# Fitting an antibody Fv to YbeY

How can an antibody cover exposed aromatic rings while accommodating the charged groups between them? This is the problem posed by endoribonuclease YbeY from a candidate division WOR-3 bacterium, whose site mixes phenylalanines with lysines and acidic residues across helices, strands and loops. All structures and binding effects described here are computed, not measured.

Target, possibly one domain of the protein: MIKAMLPGRPLSQKLLKPTKKKVKVNIFGIKNGKLKKEITKLINQILKKEKIKTKELNLIICDDEFIKKLNRKFLKRNYPTDVLAFNFDKDFLGEIYVSKDQALKQAKEDKVKYTYRLKYLILHGLFHLLSYSHSEMERLIVKYL

Starting Fv: VH: EVQLVESGGGLVQPGGSLRLSCAASGLTFSSQFMRWVRQAPGKGLEWVSLITNSGITDYADSVKGRFIISRHNSKNILYLQMNSLRAEDTAVYFCARVRSLLGTDVWGQGTAVTVSA VL: DIQLTQSPSFLSASVGDRVTITCRASQGEKFFSAWYQQKPGRAPKLLIYAADNLDSGVPSRFSGSGSGTVFTLTISSLQPEDFATYYCQQDYFFGATFGQGTKLEIK

This is the structural model for those sequences.
Amino acid sequence: MIKAMLPGRPLSQKLLKPTKKKVKVNIFGIKNGKLKKEITKLINQILKKEKIKTKELNLIICDDEFIKKLNRKFLKRNYPTDVLAFNFDKDFLGEIYVSKDQALKQAKEDKVKYTYRLKYLILHGLFHLLSYSHSEMERLIVKYL
Amino acid sequence: EVQLVESGGGLVQPGGSLRLSCAASGLTFSSQFMRWVRQAPGKGLEWVSLITNSGITDYADSVKGRFIISRHNSKNILYLQMNSLRAEDTAVYFCARVRSLLGTDVWGQGTAVTVSA
Amino acid sequence: DIQLTQSPSFLSASVGDRVTITCRASQGEKFFSAWYQQKPGRAPKLLIYAADNLDSGVPSRFSGSGSGTVFTLTISSLQPEDFATYYCQQDYFFGATFGQGTKLEIK
């Protein structure tokens, strides 16, 4: 029994169409393999639950100097300086740049683990790519972390 | 099925002007970072210009001040206005899509520009 | 400003050979490196991005690696369709620089 908003769905042909392909998350600037796997699983869980059909996403953990160069080049007024996100296309959702320096600073200020704050900023960038409002983001980020 | 098709190349005299066009299909053009890359006869690849989805532009030093990259998002067209042309601008000019760390993943077939007296 | 030097500039090899092309950057990070294949009269084709990731549809005989400012492209068993010119690229987002190219010809 299908519950939810599925009116007008074609019969069994669409339900049998395969492909639950995981999104390829290319992660740069993290050497810890366990943390990479955790982040990849988290992103895929969110994209599946939000029903986002994409194939690839880039995540770049960088320093303050690098992200400031990118911020200077772009006129995105609604992004925090600790996270930048760029949309591209359906098959390539986009790129998220997170400053590890800011993640560490904010973790110390808020008395949380570095990895918690890092994931927080990553999700902030992700939900921005998905066009959520800032108020929606804050509630959803806490829910998934 | 992303497709980029350049046009507007031809023979032009030194000091002249030419506008190249690149028609894009199979993508959401307004969200793309786009680039021009050129290749002189028998030579390697040389980047020329970039335009972001928000309209920020950048240029190679060799063309700065002479070339202007622009886009018309509703028509899915990228442009390169080339002014004050020199013999060393003779090349095949490629339109291309840039996906940052994914590199330049879609290329047009190029349009030839010859600058000769 | 980044300078890229490819070696060798020219390579003669036979079908089935393993070949390696090296690119040295004067500066930069490996995750900005890419490799392209170009056949005469055609547009370049992306092979490898971010030093070691295969682009979609690229045969698995192609591989890339990088350490510091040195990047390599390896073809494990040459096929007839692999004879082409190969370019490395270092991309600092806006200021792309290409190597001078390596022409790979049949022996």

H: and L: mark the binder's heavy and light chains, each numbered sequentially, and unprefixed residues belong to the target. Each round makes swaps in the parent, the best design so far.

## Around the acidic strand residues

Round 1 makes H:R99T in CDR-H3, where arginine forms a salt bridge with E56 and lies against F92. Here the swap sharply lowers predicted binding, and no reliable pose emerges. Threonine is short and neutral, so it probably cannot replace either interaction.

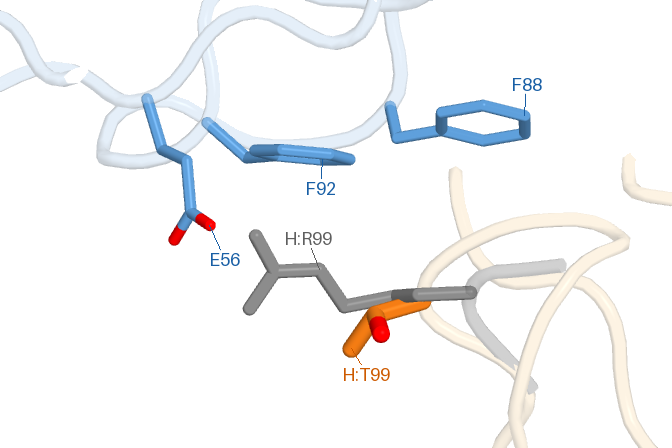
H:R99T near E56, F88 and F92, with the old side chain gray, the new one orange and target residues blue. Each close-up shows one of several predicted models, with close polar atoms joined by dashes; the description keeps to bonds found in a majority of the models.

Round 2 combines H:F33V/L:F31V/L:Y49F. H:F33 touches F74 and F88, L:F31 touches F28, and the framework residue L:Y49 hydrogen-bonds to K24 and E56. According to the structural model, binding decreases greatly. The pose is uncertain, and the loss of two rings and a hydroxyl cannot be apportioned among the swaps.

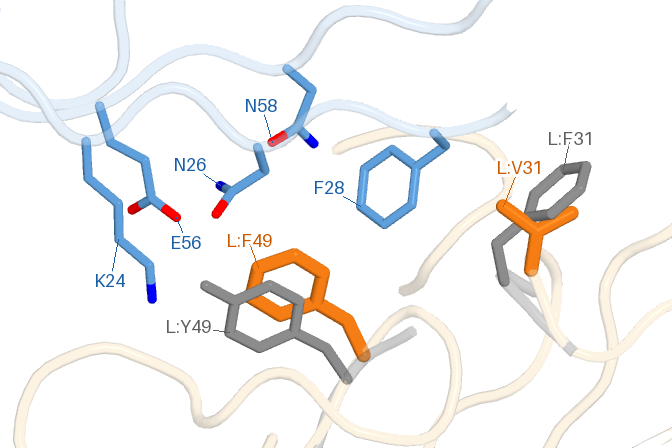
L:Y49F and L:F31V near K24, N26, F28, E56 and N58.

Round 3 tries H:I56L/H:V98M/H:R99M. H:I56 rests on F74, H:V98 grazes F88, and H:R99 pairs with E56. The predicted consequence for complex formation is a large loss, with no dependable pose. Removing the arginine's charge may contribute, although the other swaps cannot be excluded.

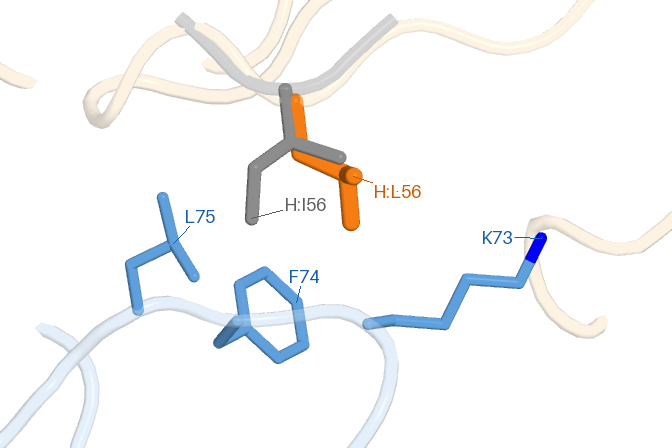
H:I56L near K73, F74 and L75, with the variant laid onto the parent's pose.

Round 4 replaces the arginine between E56 and F92 on its own, with H:R99W. Against the target, this form is predicted to perform worse than the parent. It too lacks a clear pose, suggesting that bulk cannot substitute for a flexible, positively charged side chain.

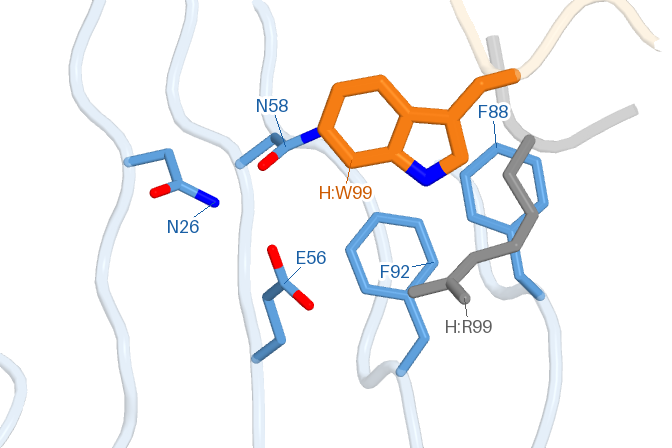
H:R99W near N26, E56, N58, F88 and F92.

## CDR-H3 and the phenylalanine cluster

Round 5 makes H:S100G, removing a serine that touches and hydrogen-bonds to E95. Here predicted binding rises, and the variant becomes the parent. Glycine only brushes F88, F92 and E95, while H:L102 gains contact with F28 and H:R97 loses its salt bridge to D89. Greater backbone freedom may let the loop settle more favorably.

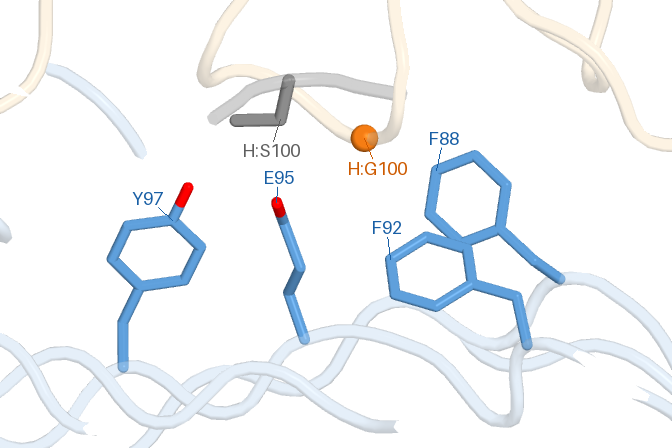
H:S100G near F88, F92, E95 and Y97.

Round 6 combines H:F33W/H:I56V/L:F93L. In the parent, H:F33 touches F74 and F88, H:I56 touches F74, and L:F93 touches K69. The structural model indicates increased binding, so all three swaps are kept.

H:W33 now reaches F86 as well, H:V56 stays on F74, and H:L50 joins it there. L:L93 fits against F66, K69 and L70, with a backbone hydrogen bond to K73. Broader hydrophobic coverage plausibly outweighs the loss of the H:S31 contact with F88 and the H:R99 salt bridge, but no single swap can be credited.

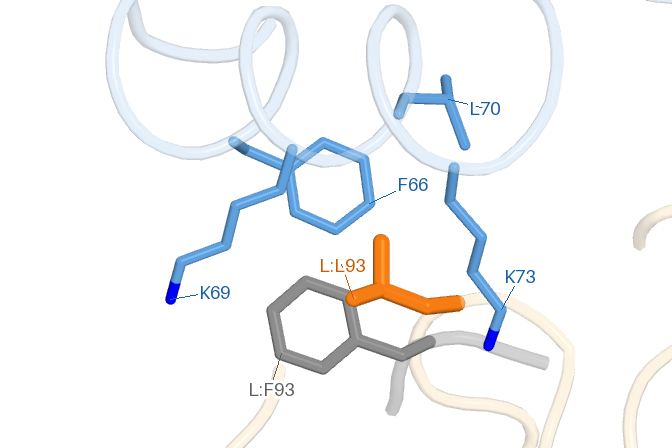
L:F93L near F66, K69, L70 and K73, with the old binder laid onto the new pose.

## The light-chain loops

Round 7 makes L:F31I in CDR-L1, where the ring now rests on I60. The predicted effect on complex formation is a loss. Isoleucine finds no stable contact, probably because it lacks the ring's reach. New contacts elsewhere, including H:R97 with D89 and L:F94 with Y97, do not compensate.

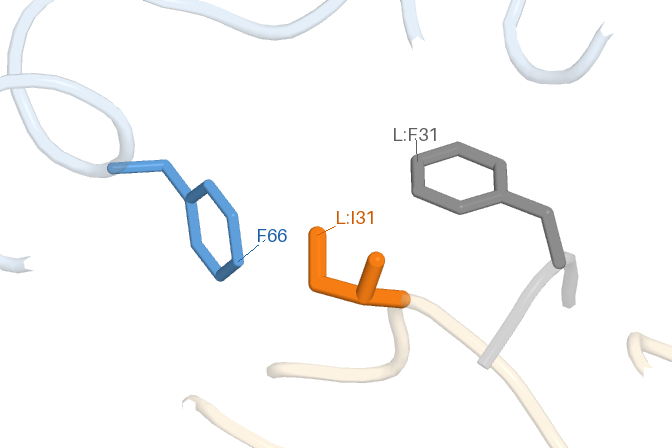
L:F31I near F66, with the old binder laid onto the new pose.

Round 8 tries L:L93W, enlarging the CDR-L3 leucine that sits against F66, K69 and L70. The tryptophan form is predicted to perform worse than the parent. It keeps F66, K69 and the backbone bond to K73, but trades L70 for E65, while L:E29 comes close to the like-charged D63. The indole may be too large to sit where leucine does.

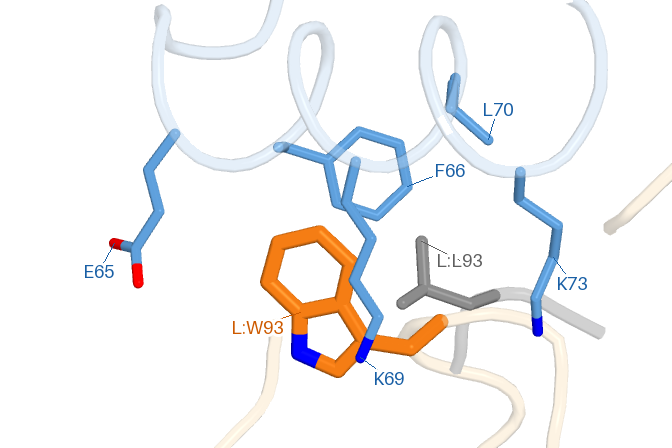
L:L93W near E65, F66, K69, L70 and K73.

Round 9 makes L:Y92V, removing a ring that lies on F66. Here the swap lowers predicted binding. Valine makes no lasting contact, L:L93 loses F66 and L:F94 loses F74, although the H:R99 salt bridge returns. Tyrosine may therefore help position the whole loop.

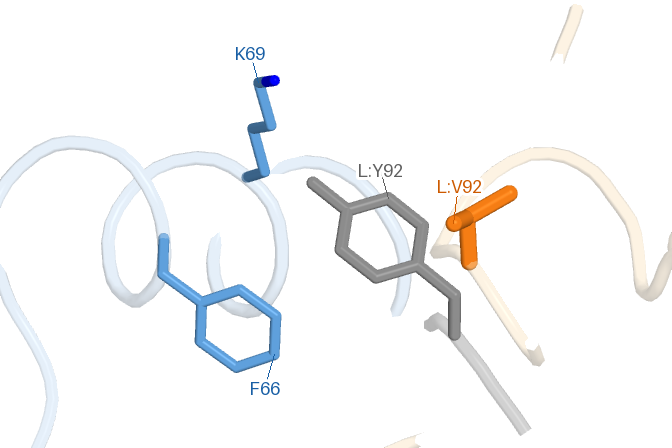
L:Y92V near F66 and K69.

## CDR-H3 on the strands

Round 10 makes H:L102N, replacing a leucine that presses against E56 and F92. According to the model, binding increases, and the swap is carried forward. Asparagine hydrogen-bonds to E56 and N58. Being similar in size to leucine, it probably fills much the same space while satisfying polar groups that leucine could only cover. In this new parent, H:R99 again pairs with E56.

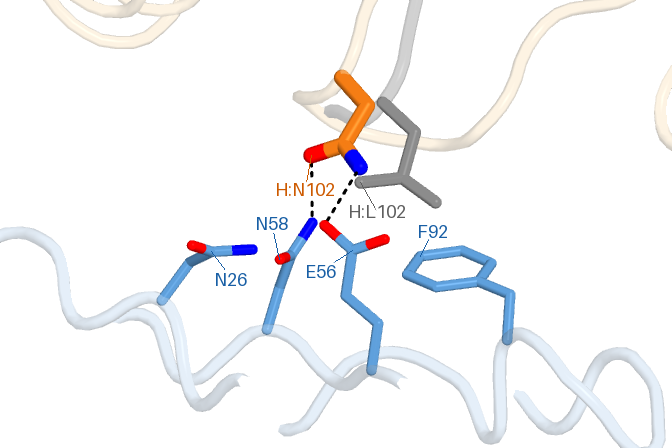
H:L102N near N26, E56, N58 and F92.

Round 11 combines H:R99L/H:G100S/L:Y92N. The arginine engages E56 and F92, the glycine skims F88 and E95, and the tyrosine touches F66 and hydrogen-bonds to K69. Complex formation is predicted to suffer heavily, and no trustworthy pose results. Earlier rounds favor the parent's residue at each position, so all three swaps may contribute.

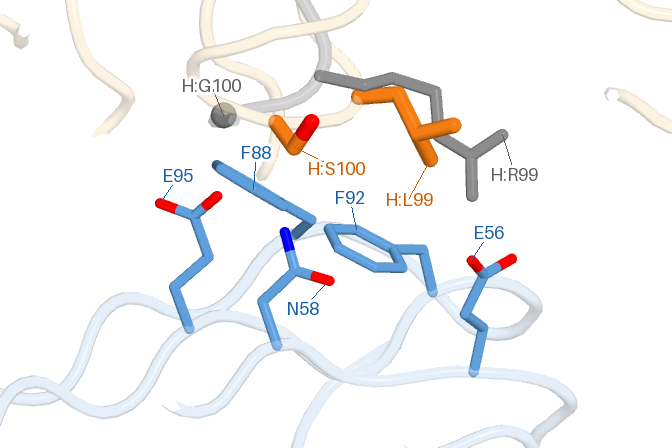
H:G100S and H:R99L near E56, N58, F88, F92 and E95.

Round 12 tries H:L101G. The leucine side chain touches F28 and I60, and its backbone hydrogen-bonds to E95. The glycine form is predicted to perform on a par with the parent, which is retained. The backbone bond survives and L:F31 gains contact with F66, perhaps offsetting the lost packing.

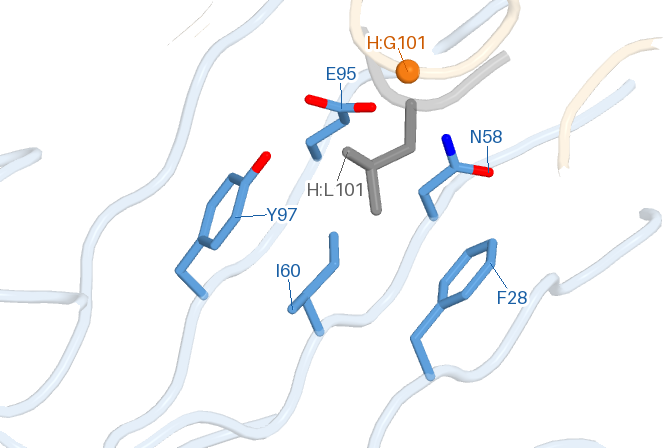
H:L101G near F28, N58, I60, E95 and Y97.

## CDR-L1 and the charged contacts

Round 13 makes L:K30L at a position with no persistent target contact. Here predicted binding holds steady, and the parent stays. Leucine also fails to engage the target, which likely explains why the change in charge matters little.

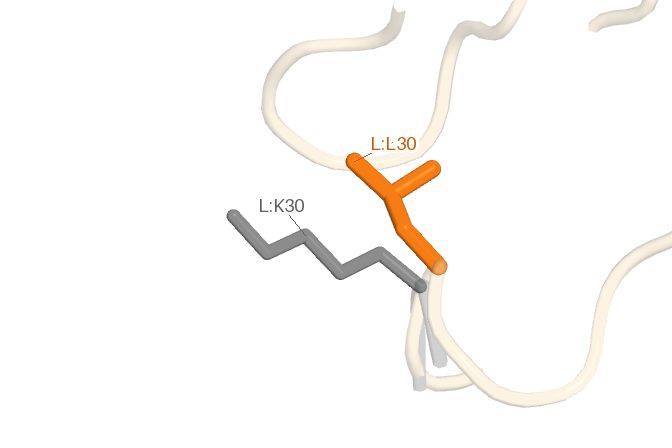
L:K30L, with no target residue close enough to be drawn.

Round 14 combines H:R99K/L:F31I/L:S33A. The arginine engages E56 and F92, L:F31 covers F28 and I60, and L:S33 has no regular partner. The model indicates decreased binding.

Lysine keeps F92 but misses E56, and neither light-chain replacement holds a contact. D89 exchanges its hydrogen bond with H:Q32 for a salt bridge with H:R97, and H:L101 packs against E95. Since L:F31I was already unfavorable alone, the lysine's share of the loss is unknown.

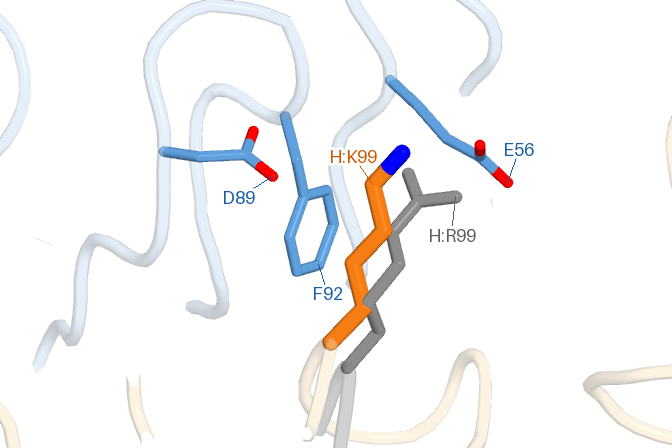
H:R99K near E56, D89 and F92.

Round 15 makes L:Y92L, replacing the tyrosine that meets both F66 and K69. The predicted consequence for complex formation is a loss. Leucine only grazes F66 and has no hydroxyl to offer K69. Together with the valine result, this suggests that hydrophobicity alone is insufficient here.

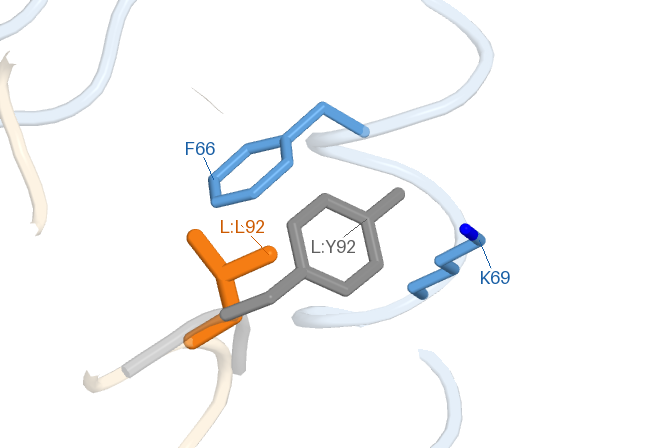
L:Y92L near F66 and K69.

Round 16 tries H:D58W/H:R99L/L:F32L. H:D58 and H:R99 form salt bridges with K73 and E56 respectively, and L:F32 rests on F66. This form is predicted to perform far worse than the parent, and its pose is unresolved. Removing both charge pairs is a plausible cause, but the swaps are not separated.

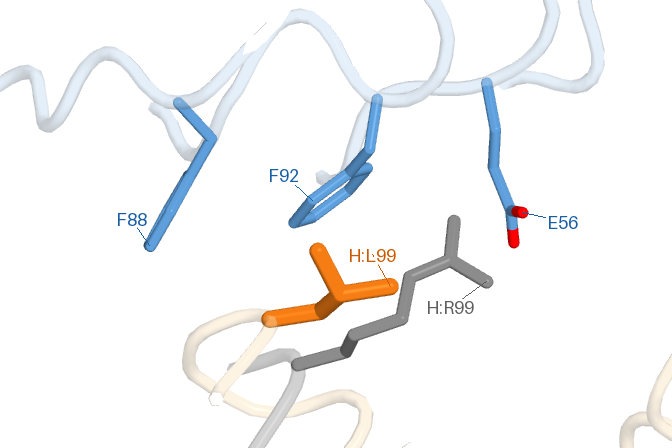
H:R99L near E56, F88 and F92.

## The assembled interface

The best design is the parent from round 10, carrying H:F33W/H:I56V/H:S100G/H:L102N/L:F93L. It is predicted to bind far better than the starting Fv, with a confidently modelled interface.

Final Fv: VH: EVQLVESGGGLVQPGGSLRLSCAASGLTFSSQWMRWVRQAPGKGLEWVSLITNSGVTDYADSVKGRFIISRHNSKNILYLQMNSLRAEDTAVYFCARVRGLNGTDVWGQGTAVTVSA VL: DIQLTQSPSFLSASVGDRVTITCRASQGEKFFSAWYQQKPGRAPKLLIYAADNLDSGVPSRFSGSGSGTVFTLTISSLQPEDFATYYCQQDYLFGATFGQGTKLEIK

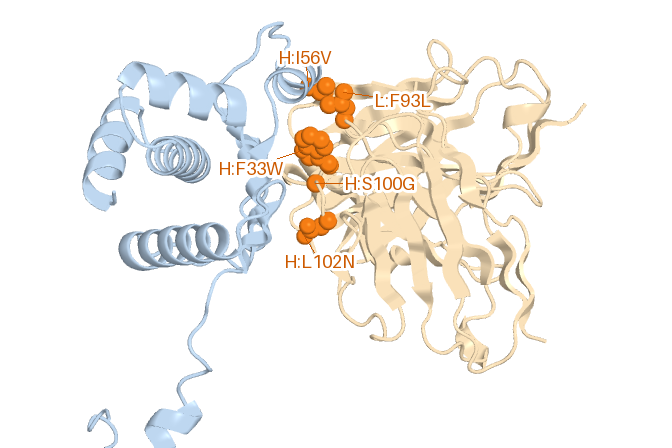
The whole final complex, with the target pale blue, the binder pale orange and side chains that differ from the start as orange spheres.

The predictions favor broad hydrophobic cover of the target's phenylalanines. H:W33 spans F74, F86 and F88, with H:L50, H:V56 and L:F94 also gathered around F74. F28 and I60 suit a ring at L:31. The helical patch of F66, K69 and L70 suits tyrosine at L:92 and a compact leucine at L:93, supported by L:F32.

At the polar positions, the predictions favor arginine at H:99 and asparagine at H:102 facing E56, with glycine at H:100. H:D58 pairs with K73, although its contribution is never tested alone. The side chains at L:30 and H:101 appear more forgiving. The changes to avoid are replacing H:R99, exchanging the rings at L:31 or L:92 for aliphatic groups, and placing tryptophan at L:93.